# Mutations in a minibinder against a bacterial peptidase A2 domain-containing protein

Target sequence: MTSMGLFRVSAHLTGPTGQNETVELLVDTGATFLVVPRALAERLELRPTRMCPIQTAGGRKETWPLAEVRLRLDGQEVTTPCLIAAEGPALLGAVALESLLLAADPVARRLVPVEGFVGSSPPRSPVHRAA

Starting binder, 86 residues: QDLESFLRRLVENSDEESSSFTRKMWSIYQEARNSRSLRELIRLLQALKGVFMRYLREVDEISLEIIEGFLEVMRFIRDRIREAAQ

Backbone model:
């Protein structure tokens, strides 16, 4: 049984020459890095100057092109490493999430701030957040 | 918890090029272990990312084992942040 399934978030990616897109990222905390498919990497004009070893879900070791990309999500922006996959969905992995100080809530299937996820506050009333 | 043993082995076995990163990662881990300050832990996480980005850019050959060490320290600091946010 797929216990929680993956979920998607909308994010904004900007490449080194200023090309940019809003994209859907599949949140996958099992992935180390942000992953973009080759077609998107080409539109963003990413510069994969390195090859990076990875271990696939099946345990196989491969090497994939590594670039950097500017990622904006939830009002925050970081430059983060990304791998370029030949095809498939764009993935939001652990390094990018931690750089944004976000955690995946596997029960609620959403991203939450790391410092607030542990229940540091009970659910706030709408009046409490009016400021 | 064997994270400390793993990291010590990475430092001891890293070649000269990787040693700059693995020693900085070790130092950051030690500081994070000893901190309860939310602000300091967030700073340490950002510092860790910074030195890791430099490793990815500069090393001749990226090591899967060193990436694994980085992930373990990153997760350790994330867990400390969650504890400190209380």
């Amino acid at each position: 049984m797929t216990s929680m399934g993956l979920f998607r978030v909308s994010a904004h990616l900007t490449g080194p020459t200023g090309q940019n897109e809003t994209v859907e990222l599949l949140v996958d905390t099992g992935a180390t890095f942000l992953v973009v498919p080759r077609a998107l990497a080409e539109r963003l004009e990413l510069r994969p100057t390195r090859m990076c070893p990875i271990q696939t879900a099946g345990g196989r070791k491969e090497t994939w092109p590594l670039a950097e990309v500017r990622l904006r999500l939830d009002g925050q922006e970081v430059t983060t490493p990304c791998l370029i996959a030949a095809e498939g969905p764009a993935l939001l992995g652990a390094v990018a999430l931690e750089s944004l100080l976000l955690a995946a809530d596997p029960v609620a299937r959403r991203l939450v701030p790391v410092e607030g996820f542990v229940g540091s506050s009970p659910p706030r009333s709408p009046v409490h957040r009016a400021a | 918890q064997d994270l400390e043993s793993f990291l010590r082995r990475l430092v001891e076995n890293s070649d000269e090029e990787s040693s700059s990163f693995t020693r900085k990662m070790w130092s950051i881990y030690q500081e994070a272990r000893n901190s309860r300050s939310l602000r300091e832990l967030i700073r340490l996480l950002q510092a860790l990312k910074g030195v890791f980005m430099r490793y990815l850019r500069e090393v001749d050959e990226i090591s899967l084992e060193i990436i694994e060490g980085f992930l373990e320290v990153m997760r350790f600091i994330r867990d400390r942040i969650r504890e400190a946010a209380q």

The binder met the target through helix 3, helix 4 and the loop between them. Helix 3 lay across target F33, L101 and strand residues L66, E68, T79 and P81, while the loop followed target R50 to P53. Helix 4 ran from target P53 and I54, past A94, V95 and E98, to V114 and E115.

All structures and effects on binding described here were computed, not measured. Each mutant was made from, and compared with, the best design up to that point, called the template. Mutations always refer to the binder.

## The contact face of helix 3

The first mutant, M53D, replaced a methionine that rested on target E68, T79 and P81. For this variant, the predicted affinity declined sharply, and the template was kept. The complex could not be modelled reliably. Aspartate probably removed a nonpolar contact while bringing a negative charge close to target E68.

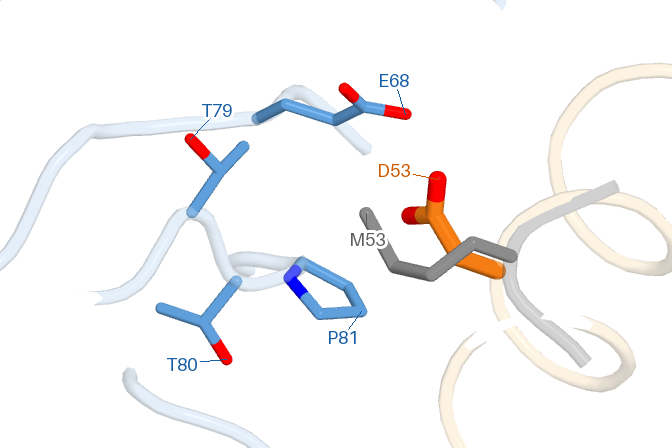
M53D laid onto the template's pose near target E68, T79, T80 and P81, with the old side chain gray, the new one orange and target residues blue, as in all close-ups. Each close-up shows one of several predicted models, with close polar atoms joined by dashes; the text goes by what most predictions agree on, which may be fewer bonds.

L45N changed a leucine that only grazed target E98 and L101. With this mutation, predicted binding went up, and the mutant became the template. N45 formed a hydrogen bond to the backbone of target E98 and lay against L101. Binder L71 also gained contact with target A94 and V95, and binder I81 with L101. The amide, similar in size to leucine, apparently supplied a polar anchor that helped seat both helices.

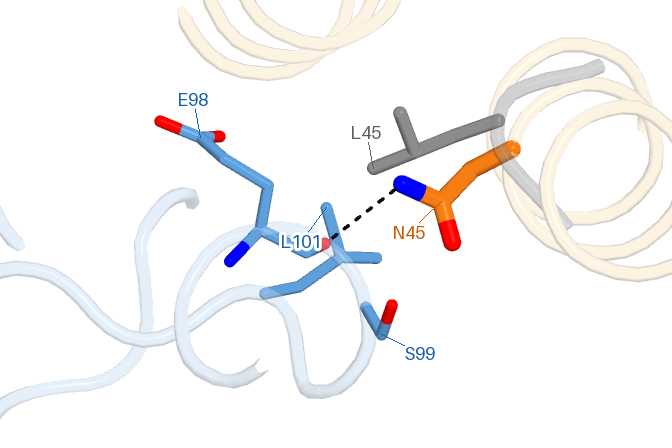
L45N beside target E98, S99 and L101.

## The C-terminal part of helix 4

R75D reversed the charge of a residue in slight contact with target T29, A94 and E98. The binder was predicted to bind far worse, and the mutation was dropped. D75 sat near the equally negative target E98, and binder N45 lost its hydrogen bond and its contact with L101. Repulsion plausibly disturbed this region, even though the arginine had made little direct contact.

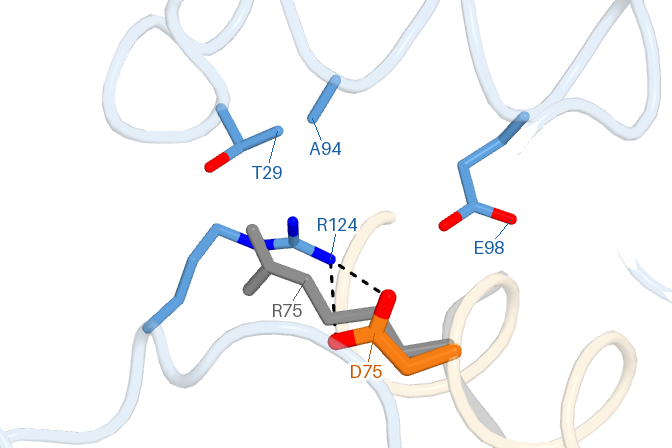
R75D near target T29, A94, E98 and R124.

R82W replaced an arginine that brushed target A103, V114 and F117. Following this mutation, the binder was expected to bind much more weakly, so R82 stayed. The tryptophan lay on target V114, as did binder I81, but binder R78 lost its contact there and the N45 hydrogen bond disappeared. The bulky ring may have won its place at the expense of existing interactions.

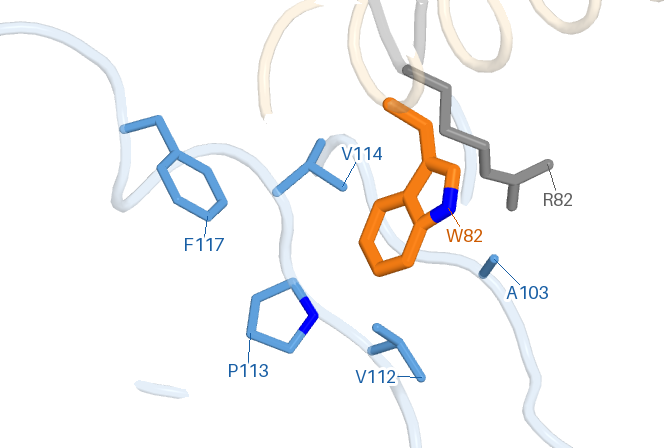
R82W among target A103, V112, P113, V114 and F117.

Q86N shortened the last residue, which had only marginal contact with target V118. After the change, predicted binding was about as before, and the template was unchanged. N86 rested more fully against V118, but such a contact at the chain end seemed to count for little.

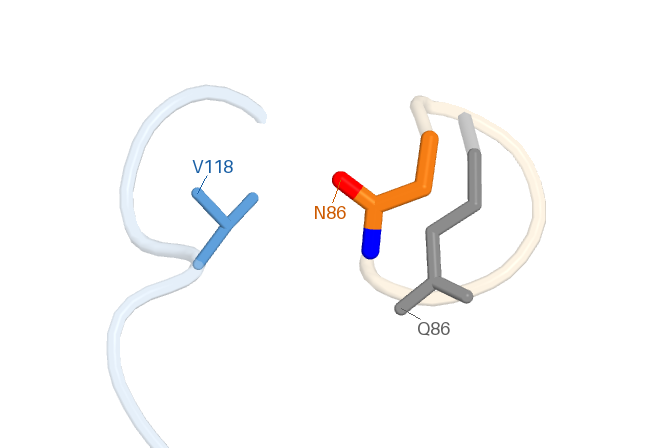
Q86N next to target V118.

## The centre of the interface and the connecting loop

M53R and R57Y were introduced together. M53 had covered target E68 and T79 to P81, while R57 had formed a salt bridge with target E68 and a backbone hydrogen bond to R50. For this double mutant, the computed affinity fell steeply, and neither mutation was kept. R53 took over the salt bridge and Y57 hydrogen-bonded to target E68, but their contacts with T79 to P81 and R50 were gone. The binder shifted, and its I42 and N45 left target L101. Pairing with the glutamate apparently could not replace the original fit, although the effects of the individual mutations were not separable.

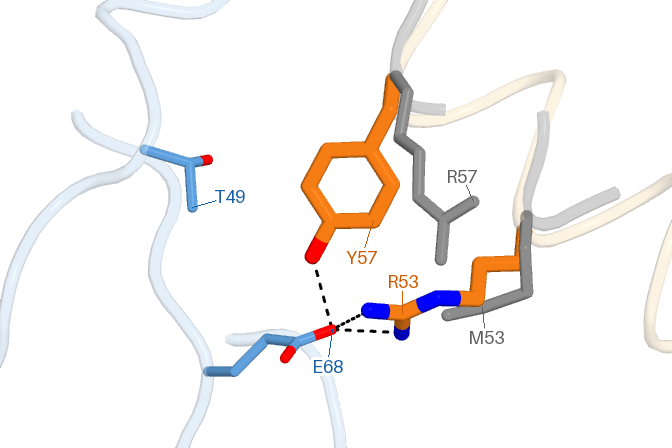
M53R and R57Y near target T49 and E68, with the old binder laid onto the new pose.

N45I replaced the asparagine that bonded to the backbone of target E98 and touched L101. With isoleucine here, predicted binding went far down, and N45 was retained. I45 still touched target L101 but could not form the hydrogen bond, and binder I81 lost contact with L101. Since both leucine and isoleucine fared worse than asparagine, the polar amide was probably what mattered.

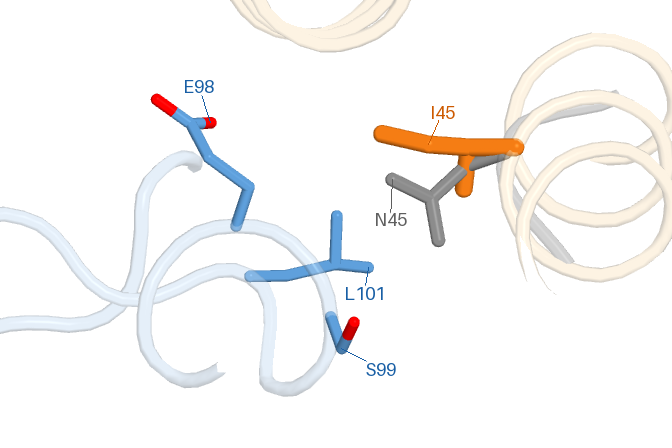
N45I beside target E98, S99 and L101.

I67W enlarged a residue that sat against target F33. The mutant was predicted to bind far worse and was set aside. No dependable model of the complex emerged, so its contacts could not be examined. The space beside F33 may have been too tight for an indole ring.

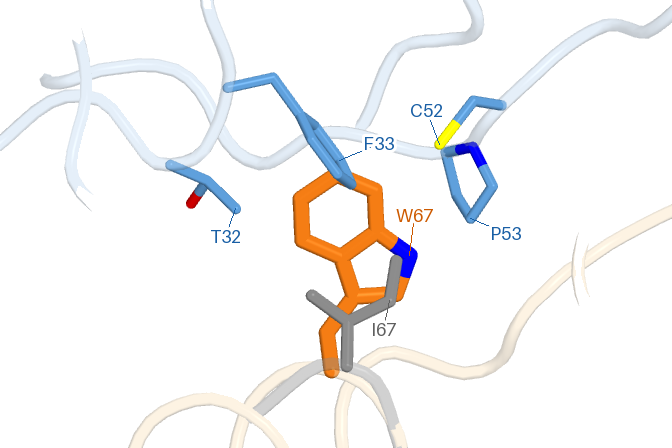
I67W laid onto the template's pose near target T32, F33, C52 and P53.

The next mutant combined K49N and M53L. K49 had hydrogen-bonded to the backbone of target T79 and leaned on S99, and M53 had covered target E68 and T79 to P81. Following these mutations, the binder was predicted to bind more strongly, and it became the template, now carrying N45, N49 and L53. N49 kept the bond to T79 and added one to S99. L53 remained on target E68, T79 and P81, and binder I81 reached target V114. A short amide bridging T79 and S99, beside a compact hydrophobic residue, plausibly fitted more closely, but neither mutation was tested alone.

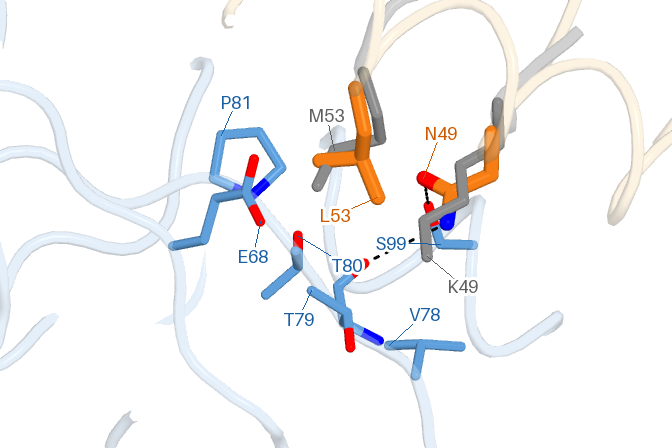
K49N and M53L against target E68, T79, T80, P81 and S99.

N49I was paired with I62G. N49 had bonded to target T79 and S99, and I62, in the loop, had lain on target C52 and P53. After these mutations, modelled binding was looser, and the template stood. I49 touched S99 without hydrogen bonding, and G62 hardly reached P53. Binder N45 also lost its hydrogen bond, and binder L53 left target E68 and T79. Losing the polar anchor, the loop's nonpolar contact or both could have been responsible.

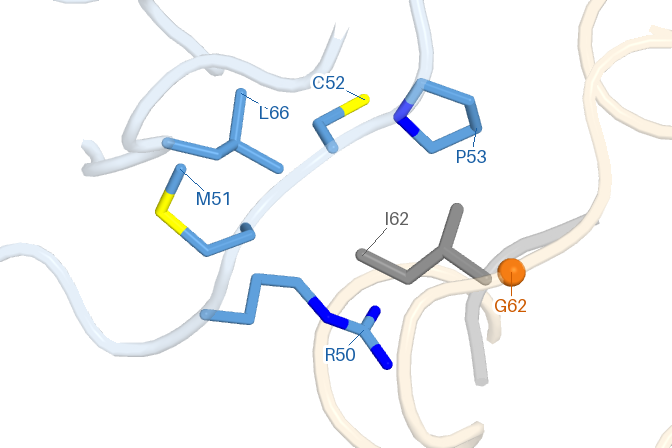
I62G near target R50, M51, C52, P53 and L66.

## The rim near target E115 and R129

L38H and E68M were made together. Binder L38 had just reached target E115, and binder E68 had formed a salt bridge with target R129. For this variant, the predicted affinity held steady, and the template was not replaced. H38 hydrogen-bonded to E115, whereas M68 found no stable partner, and binder I42 and I81 lost contact with target L101 and V114, respectively. Gains and losses may have cancelled, or these contacts may have mattered little.

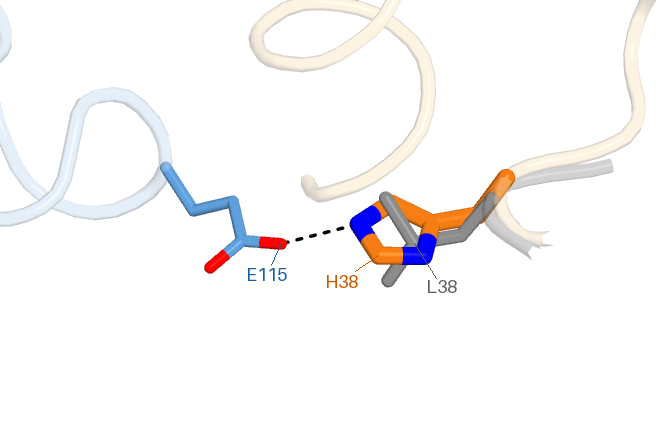
L38H next to target E115.

E68Y changed the same binder glutamate, the partner of target R129, on its own. Predicted binding stayed about level, and the mutation was not carried forward. Y68 only skimmed target T32 and Q55, while binder R75 gained a salt bridge with target E98. Together with the previous mutant, this suggested that the R129 salt bridge was dispensable.

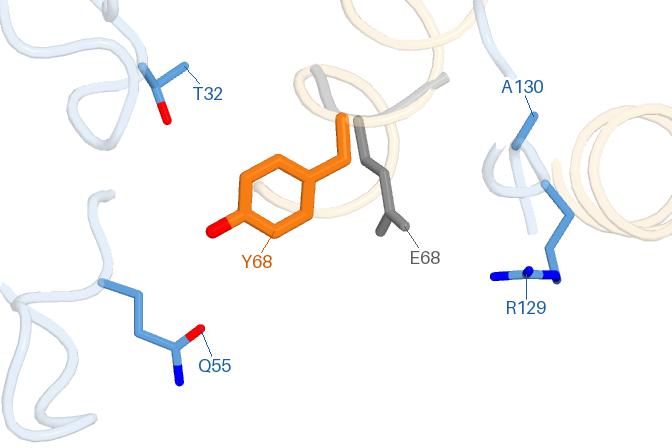
E68Y among target T32, Q55, R129 and A130.

## Helices 3 and 4 around target E98 and P81

M74I was combined with A85G. M74 had lain across target E98 and S99, and A85 against target E115. This binder was expected to bind worse, and both mutations were discarded. I74 touched E98 but no longer S99, and G85 made only faint contact with E115. Binder N49 lost its hydrogen bonds to target T79 and S99. The shorter, branched isoleucine may have filled the space less well, though glycine could also have loosened the end of the helix.

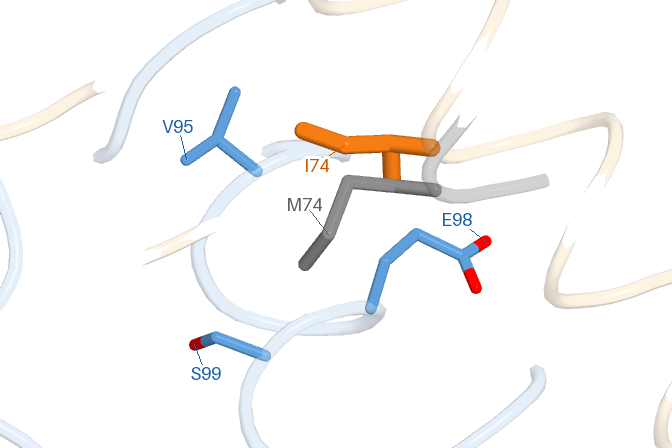
M74I beside target V95, E98 and S99.

M74G, made alone, removed the side chain that spanned target E98 and S99. Following this mutation, predicted binding was weaker, and M74 was kept. G74 scarcely met E98, binder F70 left target V95, and the N49 hydrogen bonds again disappeared. Their loss with both substitutions suggested that the long methionine helped hold the neighbouring polar contacts in place. Glycine's poor helix propensity may also have contributed.

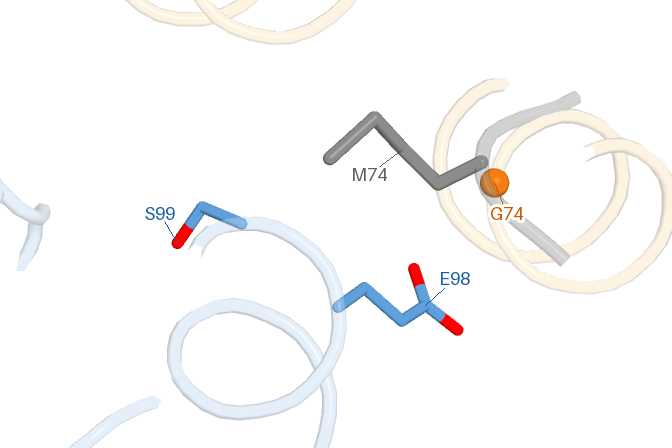
M74G beside target E98 and S99.

L53F put an aromatic ring in place of the leucine resting on target E68, T79 and P81. After the change, the binder was modelled as binding far more loosely, and the template remained. F53 contacted target T80 and P81 instead. Binder N49 lost its bond to T79, and binder L71 left target A94 and V95. Hydrophobicity alone seemed insufficient here, as the ring was probably too bulky or rigid for a place that accepted methionine and leucine.

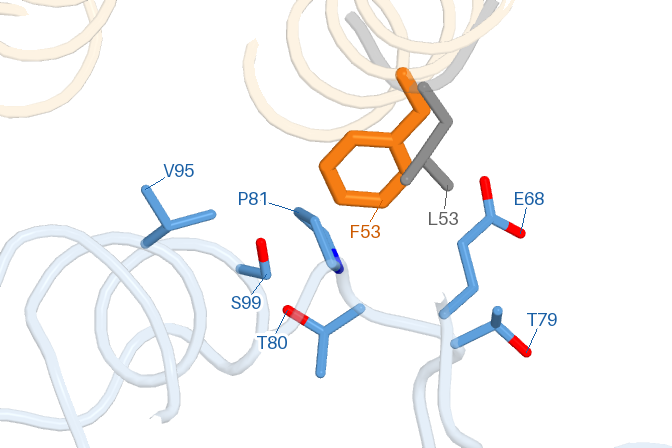
L53F among target E68, T79, T80, P81, V95 and S99.

L56S replaced a leucine that touched target L66 and P81 and formed a backbone hydrogen bond to R50. For this variant, the computed affinity was about the same, so the template was unchanged. S56 gave up the nonpolar contacts but made backbone hydrogen bonds to target T49 and R50. Binder F52, V59 and I67 gained contact with target P81, R50 and P53, respectively, while binder I62 and L64 lost contacts along C52 to I54. Local rearrangement may have compensated for the smaller side chain.

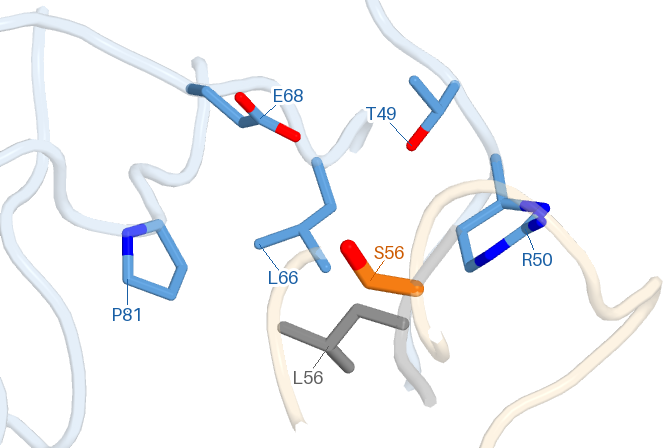
L56S near target T49, R50, L66, E68 and P81.

R78E and D79N were introduced together. R78 had formed a salt bridge with target E98, hydrogen-bonded to S121 and touched V114, whereas D79 had only brushed target S121. With these mutations, predicted binding went down greatly, and they were rejected. E78 still touched V114 but placed its negative charge near E98, N79 had no lasting target contact, and binder N49 lost its hydrogen bonds. The charge reversal was the likelier cause, by analogy with R75D, although it was not tested separately.

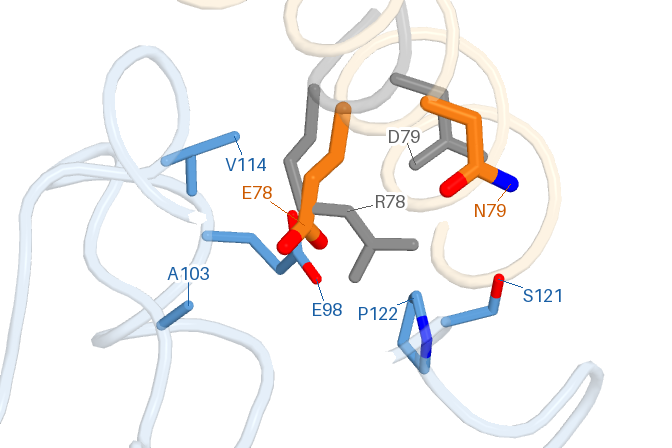
R78E and D79N near target E98, A103, V114, S121 and P122.

## The design and its interface

The best design carried L45N, K49N and M53L. It was predicted to bind far better than the starting binder, with a confidently modelled interface.

Final sequence: QDLESFLRRLVENSDEESSSFTRKMWSIYQEARNSRSLRELIRLNQALNGVFLRYLREVDEISLEIIEGFLEVMRFIRDRIREAAQ

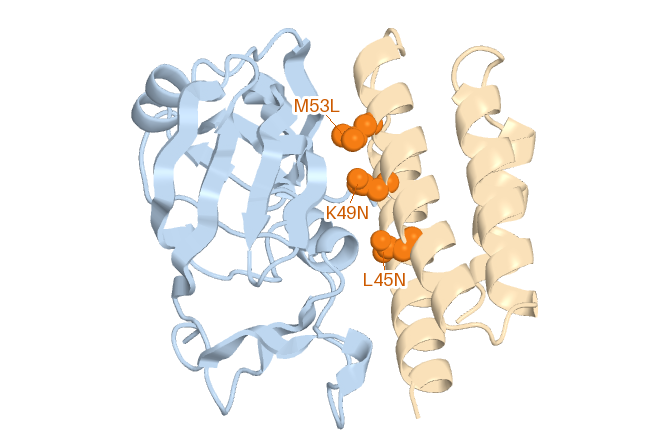
The whole final complex, with the target pale blue, the binder pale orange and the side chains that differ from the start as orange spheres.

The predictions favored short polar amides on binder helix 3, with N45 bonding to the backbone of target E98 and N49 bridging target T79 and S99. Beside them, they favored aliphatic side chains: leucine at binder position 53 over target P81, isoleucine at 67 against target F33, and a long methionine at 74 across target E98 and S99. Arginines at binder positions 75 and 78 suited the acidic E98. Binder positions 56, 68 and 86 tolerated the substitutions tried, without a predicted gain.

The changes to avoid, on these predictions, were acidic residues near target E68 or E98, large aromatic rings at binder positions 53, 67 and 82, and loss of the side chain at 74. Exchanging the anchoring asparagines for hydrophobic residues was also disfavored, most clearly at 45, and many of the mutants expected to bind worse had lost the hydrogen bonds of N45 or N49.